# Fitting a minibinder to ribosomal protein S12

How can a small protein cover an oily patch while accommodating the charges around it? That was the problem posed by 40S ribosomal protein S12 from Strombidinopsis acuminata, where the binding site mixed helical leucines and alanines with acidic and basic side chains.

Target sequence: MADEDDEVEVAAPVEEEEVTDLMGAVKKVLKHALMVDGAIRGLHEVAKYVDAGKAQVVFLAESCNEPAYKKLVQALCLEKNVPLIDVPDNKSLGEWAGLCKIDKDGLPRKVVGASCVCVTDFGEEGQAYEYMMNYLGKS

Starting binder: DEEEIFEVLLENFPDDPRLAVKILRAFLKQNGSLSINSPQFRRFVRFFWERFGMTIEEIIEILQR

In silico complex, binder last:
Amino acid sequence: MADEDDEVEVAAPVEEEEVTDLMGAVKKVLKHALMVDGAIRGLHEVAKYVDAGKAQVVFLAESCNEPAYKKLVQALCLEKNVPLIDVPDNKSLGEWAGLCKIDKDGLPRKVVGASCVCVTDFGEEGQAYEYMMNYLGKS
Amino acid sequence: DEEEIFEVLLENFPDDPRLAVKILRAFLKQNGSLSINSPQFRRFVRFFWERFGMTIEEIIEILQR
């Protein structure tokens, strides 16, 4: 009768919502990378870090009125063996990579889209990082 | 389309032509056009010479690595 087994611990890590899809994982991975200045933005800078062997993953926006842009990024990543993940929208990618200002009304101003972002330092490697790495086939 | 490739390179690498040539090399490797006798290869060499001001020797050095 006095059964007080407190195998409760389901709720210990409350702050972190578990990601359930790739774009949610990418967003959190970029959030953590920003905290350690590990997010690199723009084709020129991304290409520099990929060429130097410092890029761990590249995100490419499907802002697809420039197929040549996409082909160039894809070719560079393939040559340097860097994983590439497509992100649907360049404004979302820019926002997730920290390229926006928020006015005092809470509305985004000066949102700058990003077509290409890479990560050089993931910072904290939590559940979102593991989700993304599992997607890429890198447990 | 070659003209779209040229436009992307000019827009994104105006002050870093050597990196632009490296990216083009990666593109040519993936698309099977890295033959030095290819008309496409020669058009890209001319592009870097005329628009980026690189010497022919510099361009070929990078493309043949």

Every structure and binding outcome here was computed, not measured. Each round made one or more swaps in the binder and compared the result with the parent, the best design up to that point.

## 1. Glu4Ala

Glu4Ala was predicted to improve binding and became the parent. In the binder's first helix, glutamate had only grazed the target's Pro67 and Ala68; alanine grazed Glu66 and Ala68. Removing a negative charge near Glu66 may have helped, as may alanine's preference for helices.

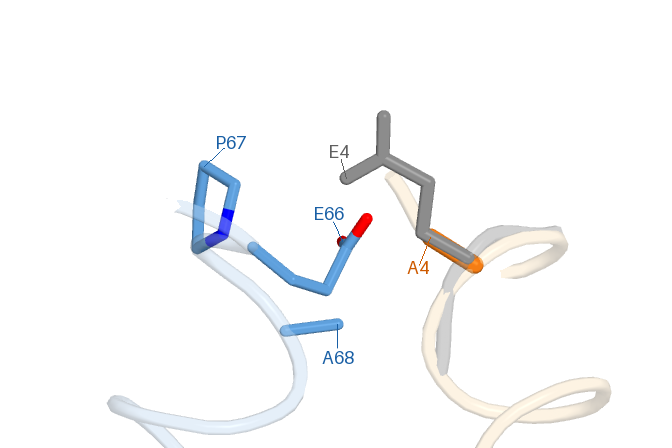
Glu4Ala is shown near the target's Glu66, Pro67 and Ala68, with the old side chain gray, the new one orange and target residues blue. Only one of the repeated predictions is pictured each time, with dashes for its possible hydrogen bonds; the text counts only contacts that most of the models share.

## 2. Ile5Glu

Ile5Glu underperformed badly in silico and was discarded. The first-helix isoleucine had rested against the target's Leu72, whereas the variant could not be placed reliably. Burying a carboxylate against leucine probably cost too much lost hydration.

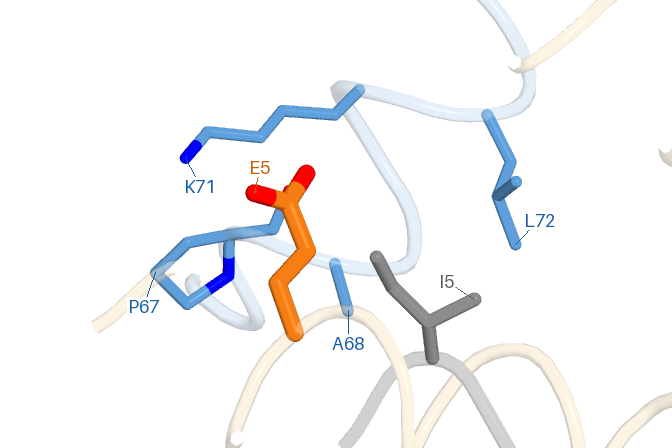
Ile5Glu is overlaid on the parent's pose beside the target's Ala68, Lys71 and Leu72.

## 3. Leu9Phe + Phe13His + Leu19Gly

Leu9Phe + Phe13His + Leu19Gly was predicted to impair binding severely. Binder Leu9 had touched the target's Leu72, loop residue Phe13 had covered Leu43, His44 and Ala47, and second-helix Leu19 had met Ala47, Lys48 and Asp51. With all these hydrophobic contacts disturbed, no dependable pose emerged, and no single swap could be blamed.

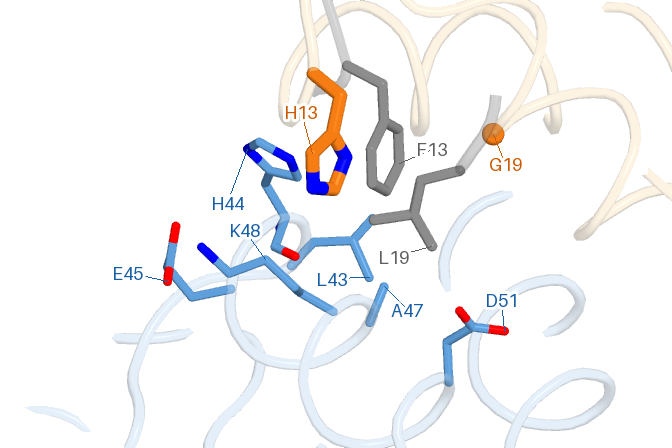
Phe13His and Leu19Gly are overlaid on the parent's pose near the target's Leu43, His44, Ala47 and Asp51.

## 4. Arg65Gln

Arg65Gln left predicted binding about the same, so the parent stayed. Neither side chain, at the binder's very end, made lasting contact with the target.

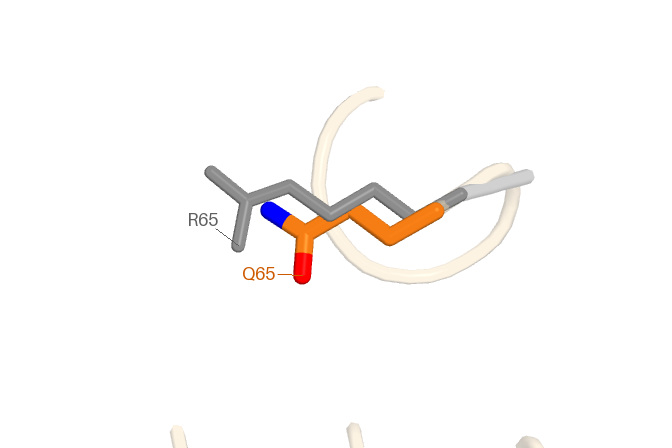
Arg65Gln is shown with no target residue close enough to draw.

## 5. Glu11Arg

Glu11Arg performed about level with the parent in silico and was not kept. This first-helix glutamate had no stable partner, while arginine formed a salt bridge with the target's Glu66. Exposed ion pairs compete with water, which might explain why it made so little difference.

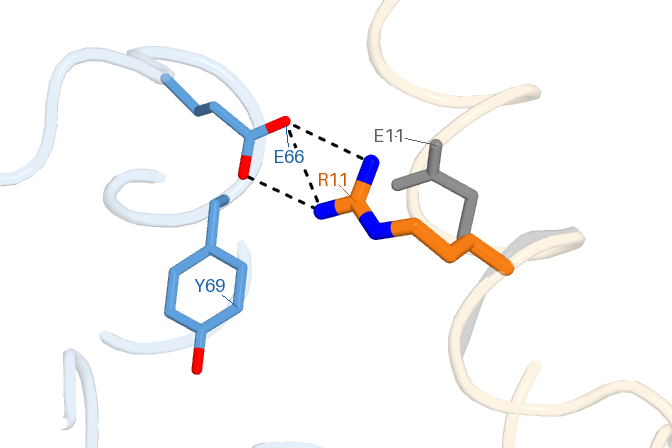
Glu11Arg appears beside the target's Glu66 and Tyr69.

## 6. Glu11Arg + Lys22Arg + Lys29Arg

Glu11Arg + Lys22Arg + Lys29Arg outperformed the parent in silico and replaced it. Arg11 again paired with the target's Glu66. On the second helix, Arg22 and Arg29 preserved the lysines' bridges to the target's Asp51 and Glu79, and Arg22 also lay against Asp51, although binder Ile23 lost contact with Ala47.

Arginine's broad guanidinium group suits carboxylates. Since Glu11Arg alone had been neutral, at least one lysine swap probably contributed, but their shares were not separated.

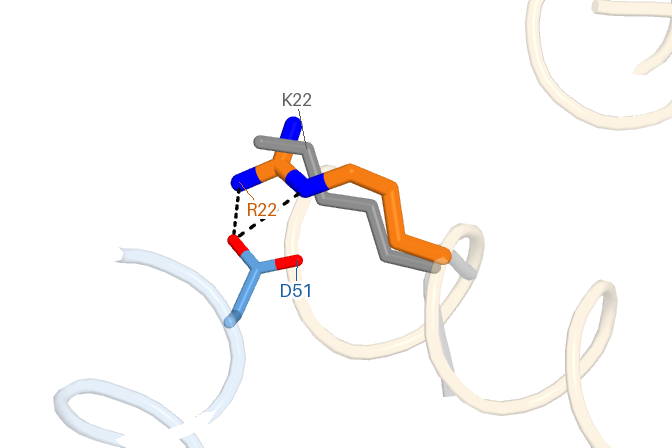
Lys22Arg is shown with the target's Asp51.

## 7. Leu19Tyr

Leu19Tyr was predicted to bind worse. Tyrosine kept leucine's contacts with the target's Ala47, Lys48 and Asp51 and added His44. However, binder Asp16 lost its hydrogen bond to His44, and Ile5 lost contact with the target's Ala68. The larger ring may have unsettled the surrounding fit.

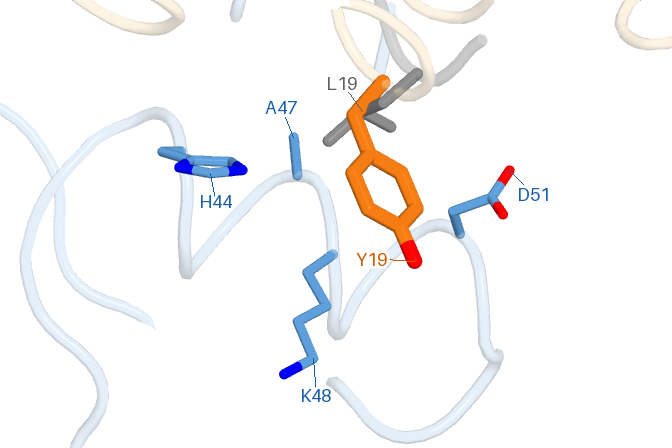
Leu19Tyr is drawn with the target's His44, Ala47, Lys48 and Asp51.

## 8. Ala4Asp + Leu19Ala + Arg29Asn

Ala4Asp + Leu19Ala + Arg29Asn underperformed in silico. Asp4, like alanine, merely brushed the target's Ala68, but restored a negative charge. Ala19 gave up leucine's packing and just reached His44, while Asn29 lost the bridge to Glu79. Any of these could have outweighed binder Ile23's new contact with the target's Leu43.

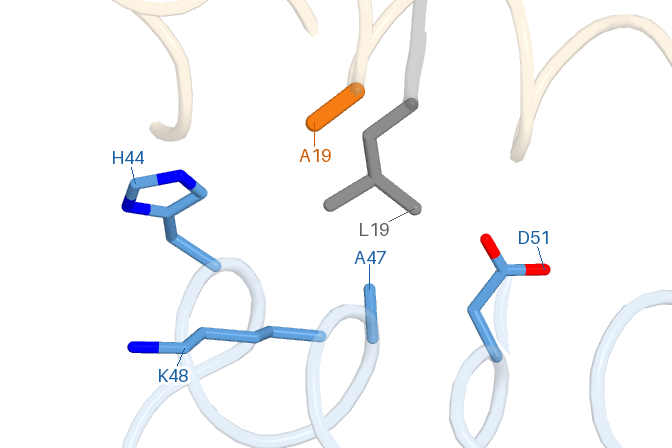
Leu19Ala faces the target's His44, Ala47, Lys48 and Asp51.

## 9. Ile5Phe + Leu19Val + Phe27Met

Ile5Phe + Leu19Val + Phe27Met was predicted to bind much worse, and the binder sat differently. Position 5 moved from the target's Ala68 and Leu72 to Leu43, His44 and Ala47. Second-helix position 27 left Lys71 and Leu72 for Leu43 and His44, while Val19 abandoned leucine's contacts and skimmed Ala68. All the replacements were hydrophobic, suggesting that shape mattered too.

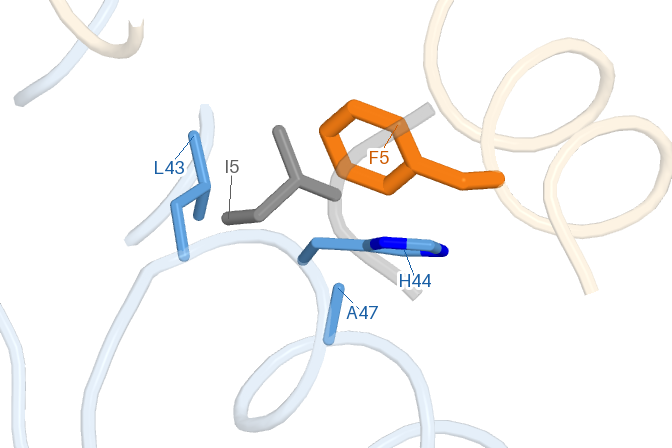
Ile5Phe is shown near the target's Leu43, His44 and Ala47, with the old binder overlaid on the new pose.

## 10. Ile23Val

Ile23Val was predicted to improve binding and was carried forward. This second-helix isoleucine had touched the target's Leu72 and Leu76; valine, one carbon smaller, retained only Leu72. Relief of crowding was conceivable, but the contacts did not explain the gain.

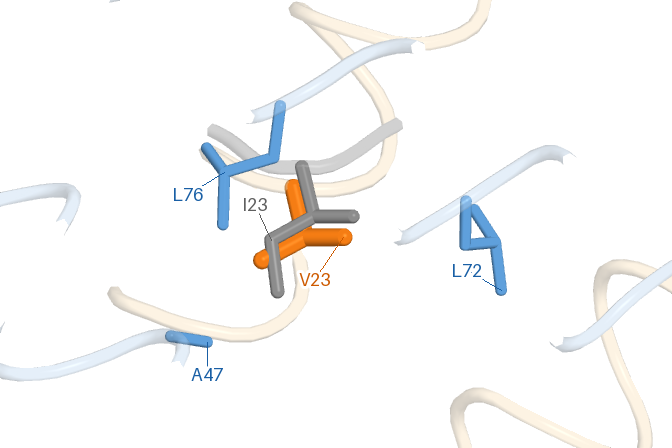
Ile23Val is drawn with the target's Ala47, Leu72 and Leu76.

## 11. Ile5Glu

Ile5Glu, applied to the new parent, was predicted to impair binding heavily. Isoleucine's packing against the target's Ala68 and Leu72 gave way to an uncertain pose, again suggesting that this spot needed a nonpolar side chain.

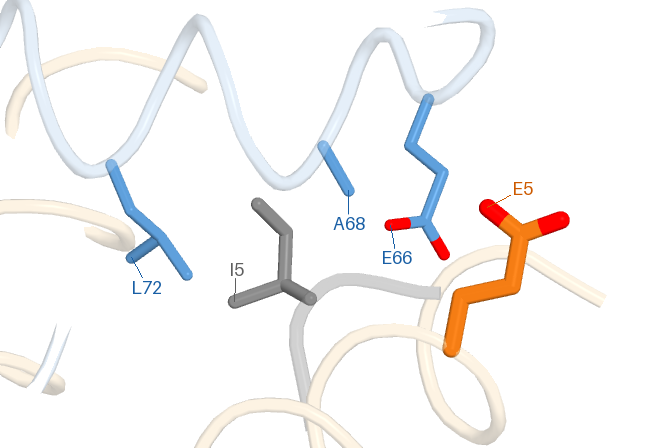
Ile5Glu is overlaid on the parent's pose near the target's Glu66, Ala68 and Leu72.

## 12. Glu2Tyr

Glu2Tyr underperformed the parent in silico. Neither residue, at the start of the first helix, consistently touched the target, so the contacts offered no explanation.

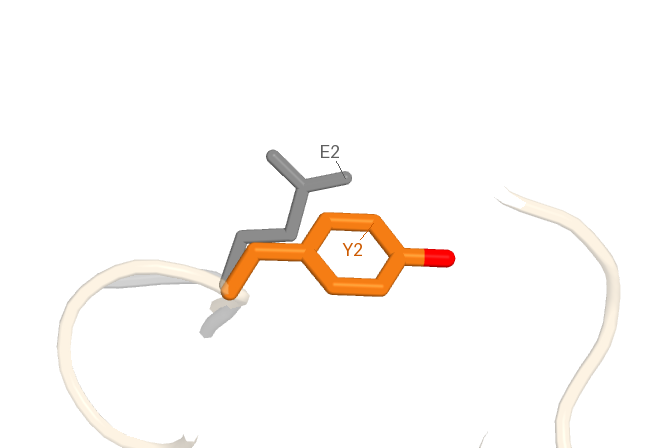
Glu2Tyr is shown with no target residue within drawing range.

## 13. Ile5Glu + Phe27Val + Asn31Asp

Ile5Glu + Phe27Val + Asn31Asp was predicted to bind far worse. Glu5 kept the target's Ala68 but lost Leu72. Val27 retained Lys71 and Leu72 and added Ala75. Both Glu5 and second-helix Asp31, whose asparagine had only brushed Ala75, formed salt bridges with Lys71. The new ion pairs apparently could not make up for the hydrophobic bulk removed.

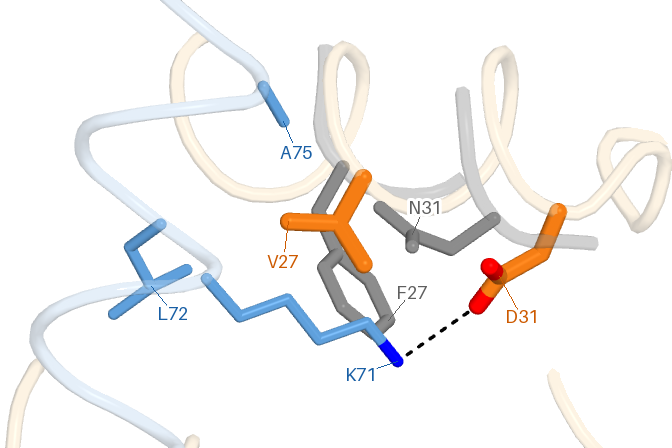
Phe27Val and Asn31Asp appear beside the target's Lys71, Leu72 and Ala75.

## 14. Glu7Ala + Leu10Lys + Asn31Asp

Glu7Ala + Leu10Lys + Asn31Asp underperformed by a wide margin in silico. First-helix positions 7 and 10 had no persistent target contacts before or after, and position 31 lost only its faint touch on the target's Ala75. That hardly explained the drop; losing Leu10 might have disturbed the binder's own fold.

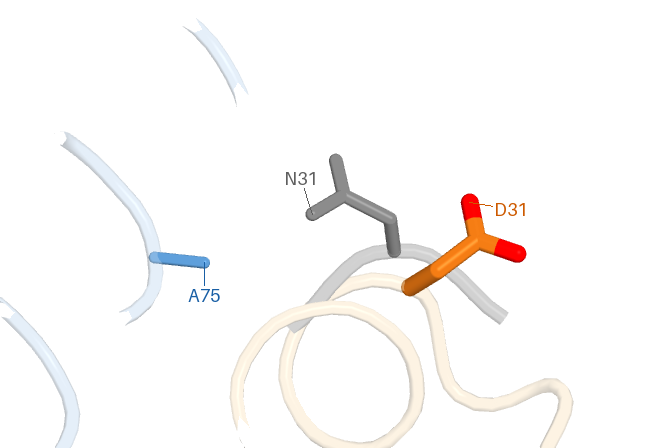
Asn31Asp is shown near the target's Ala75.

## 15. Leu9Thr

Leu9Thr was predicted to impair binding. Leucine had nestled against the target's Leu72, which the shorter, more polar threonine scarcely reached. Binder Arg22 also came near the like-charged Lys80 of the target. Thinner cover over Leu72 seemed the likeliest cause.

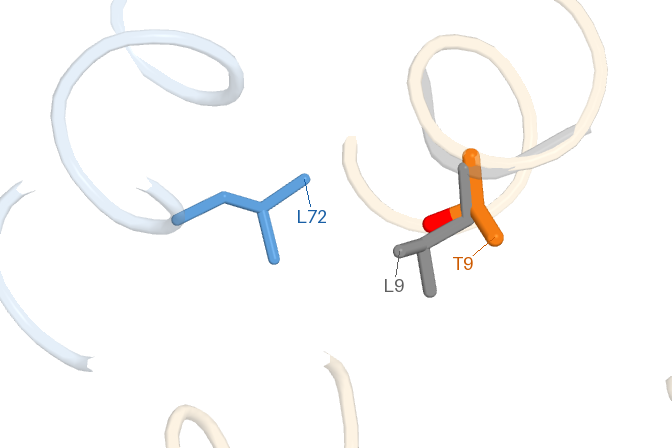
Leu9Thr is drawn with the target's Leu72.

## 16. Leu24Tyr + Phe27Val + Glu57Ala

Leu24Tyr + Phe27Val + Glu57Ala was predicted to bind much worse. Positions 24 and 57, on the second and fourth helices, made no lasting target contact in either form. Val27 kept the target's Leu72 but lost Lys71, and binder Arg22 approached the target's Lys80. Losing the ring was a plausible cause, though Phe27Val was never tested alone.

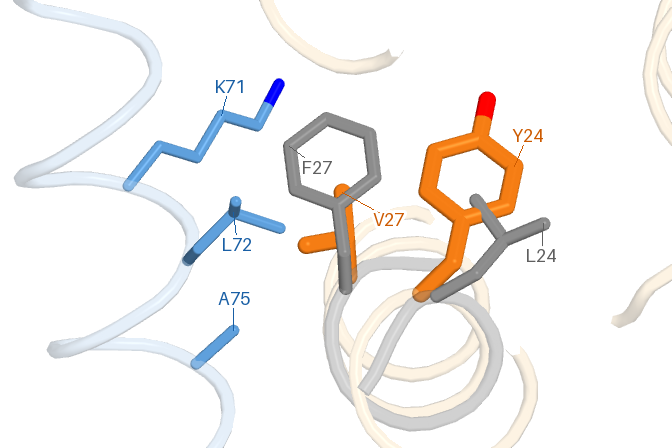
Phe27Val and Leu24Tyr are shown with the target's Lys71, Leu72 and Ala75.

## What the target asked of a binder

The best design came from round 10 and carried Glu4Ala + Glu11Arg + Lys22Arg + Ile23Val + Lys29Arg. It was predicted to bind far better than the start, with a confidently modelled interface.

Final binder: DEEAIFEVLLRNFPDDPRLAVRVLRAFLRQNGSLSINSPQFRRFVRFFWERFGMTIEEIIEILQR

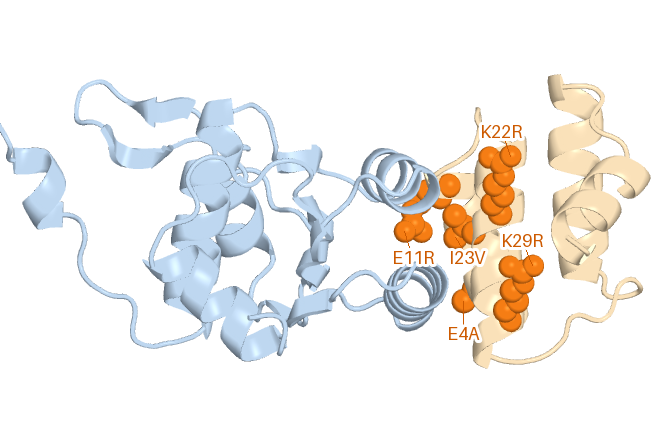
The final complex shows the target in pale blue, the binder in pale orange and side chains changed from the start as orange spheres.

The predictions favored a closely fitted hydrophobic center, with binder Ile5, Val8, Leu9, Val23 and Phe27 gathered around the target's Leu72. Beside it, binder Phe13 and Leu19 covered the helix bearing the target's Ala47, and Asp16 hydrogen-bonded to His44. Leucine at 19 was preferred to tyrosine, and valine at 23 to isoleucine.

At the rim, the predictions favored alanine at binder position 4 and arginines at 11, 22 and 29, taken together, facing the target's Glu66, Asp51 and Glu79. They argued against charge at 5, a small polar residue at 9, and trading hydrophobic packing for salt bridges. More tentatively, since those swaps came in combinations, they argued against shrinking Leu19 or Phe27, and even positions away from the interface could not be assumed free to change.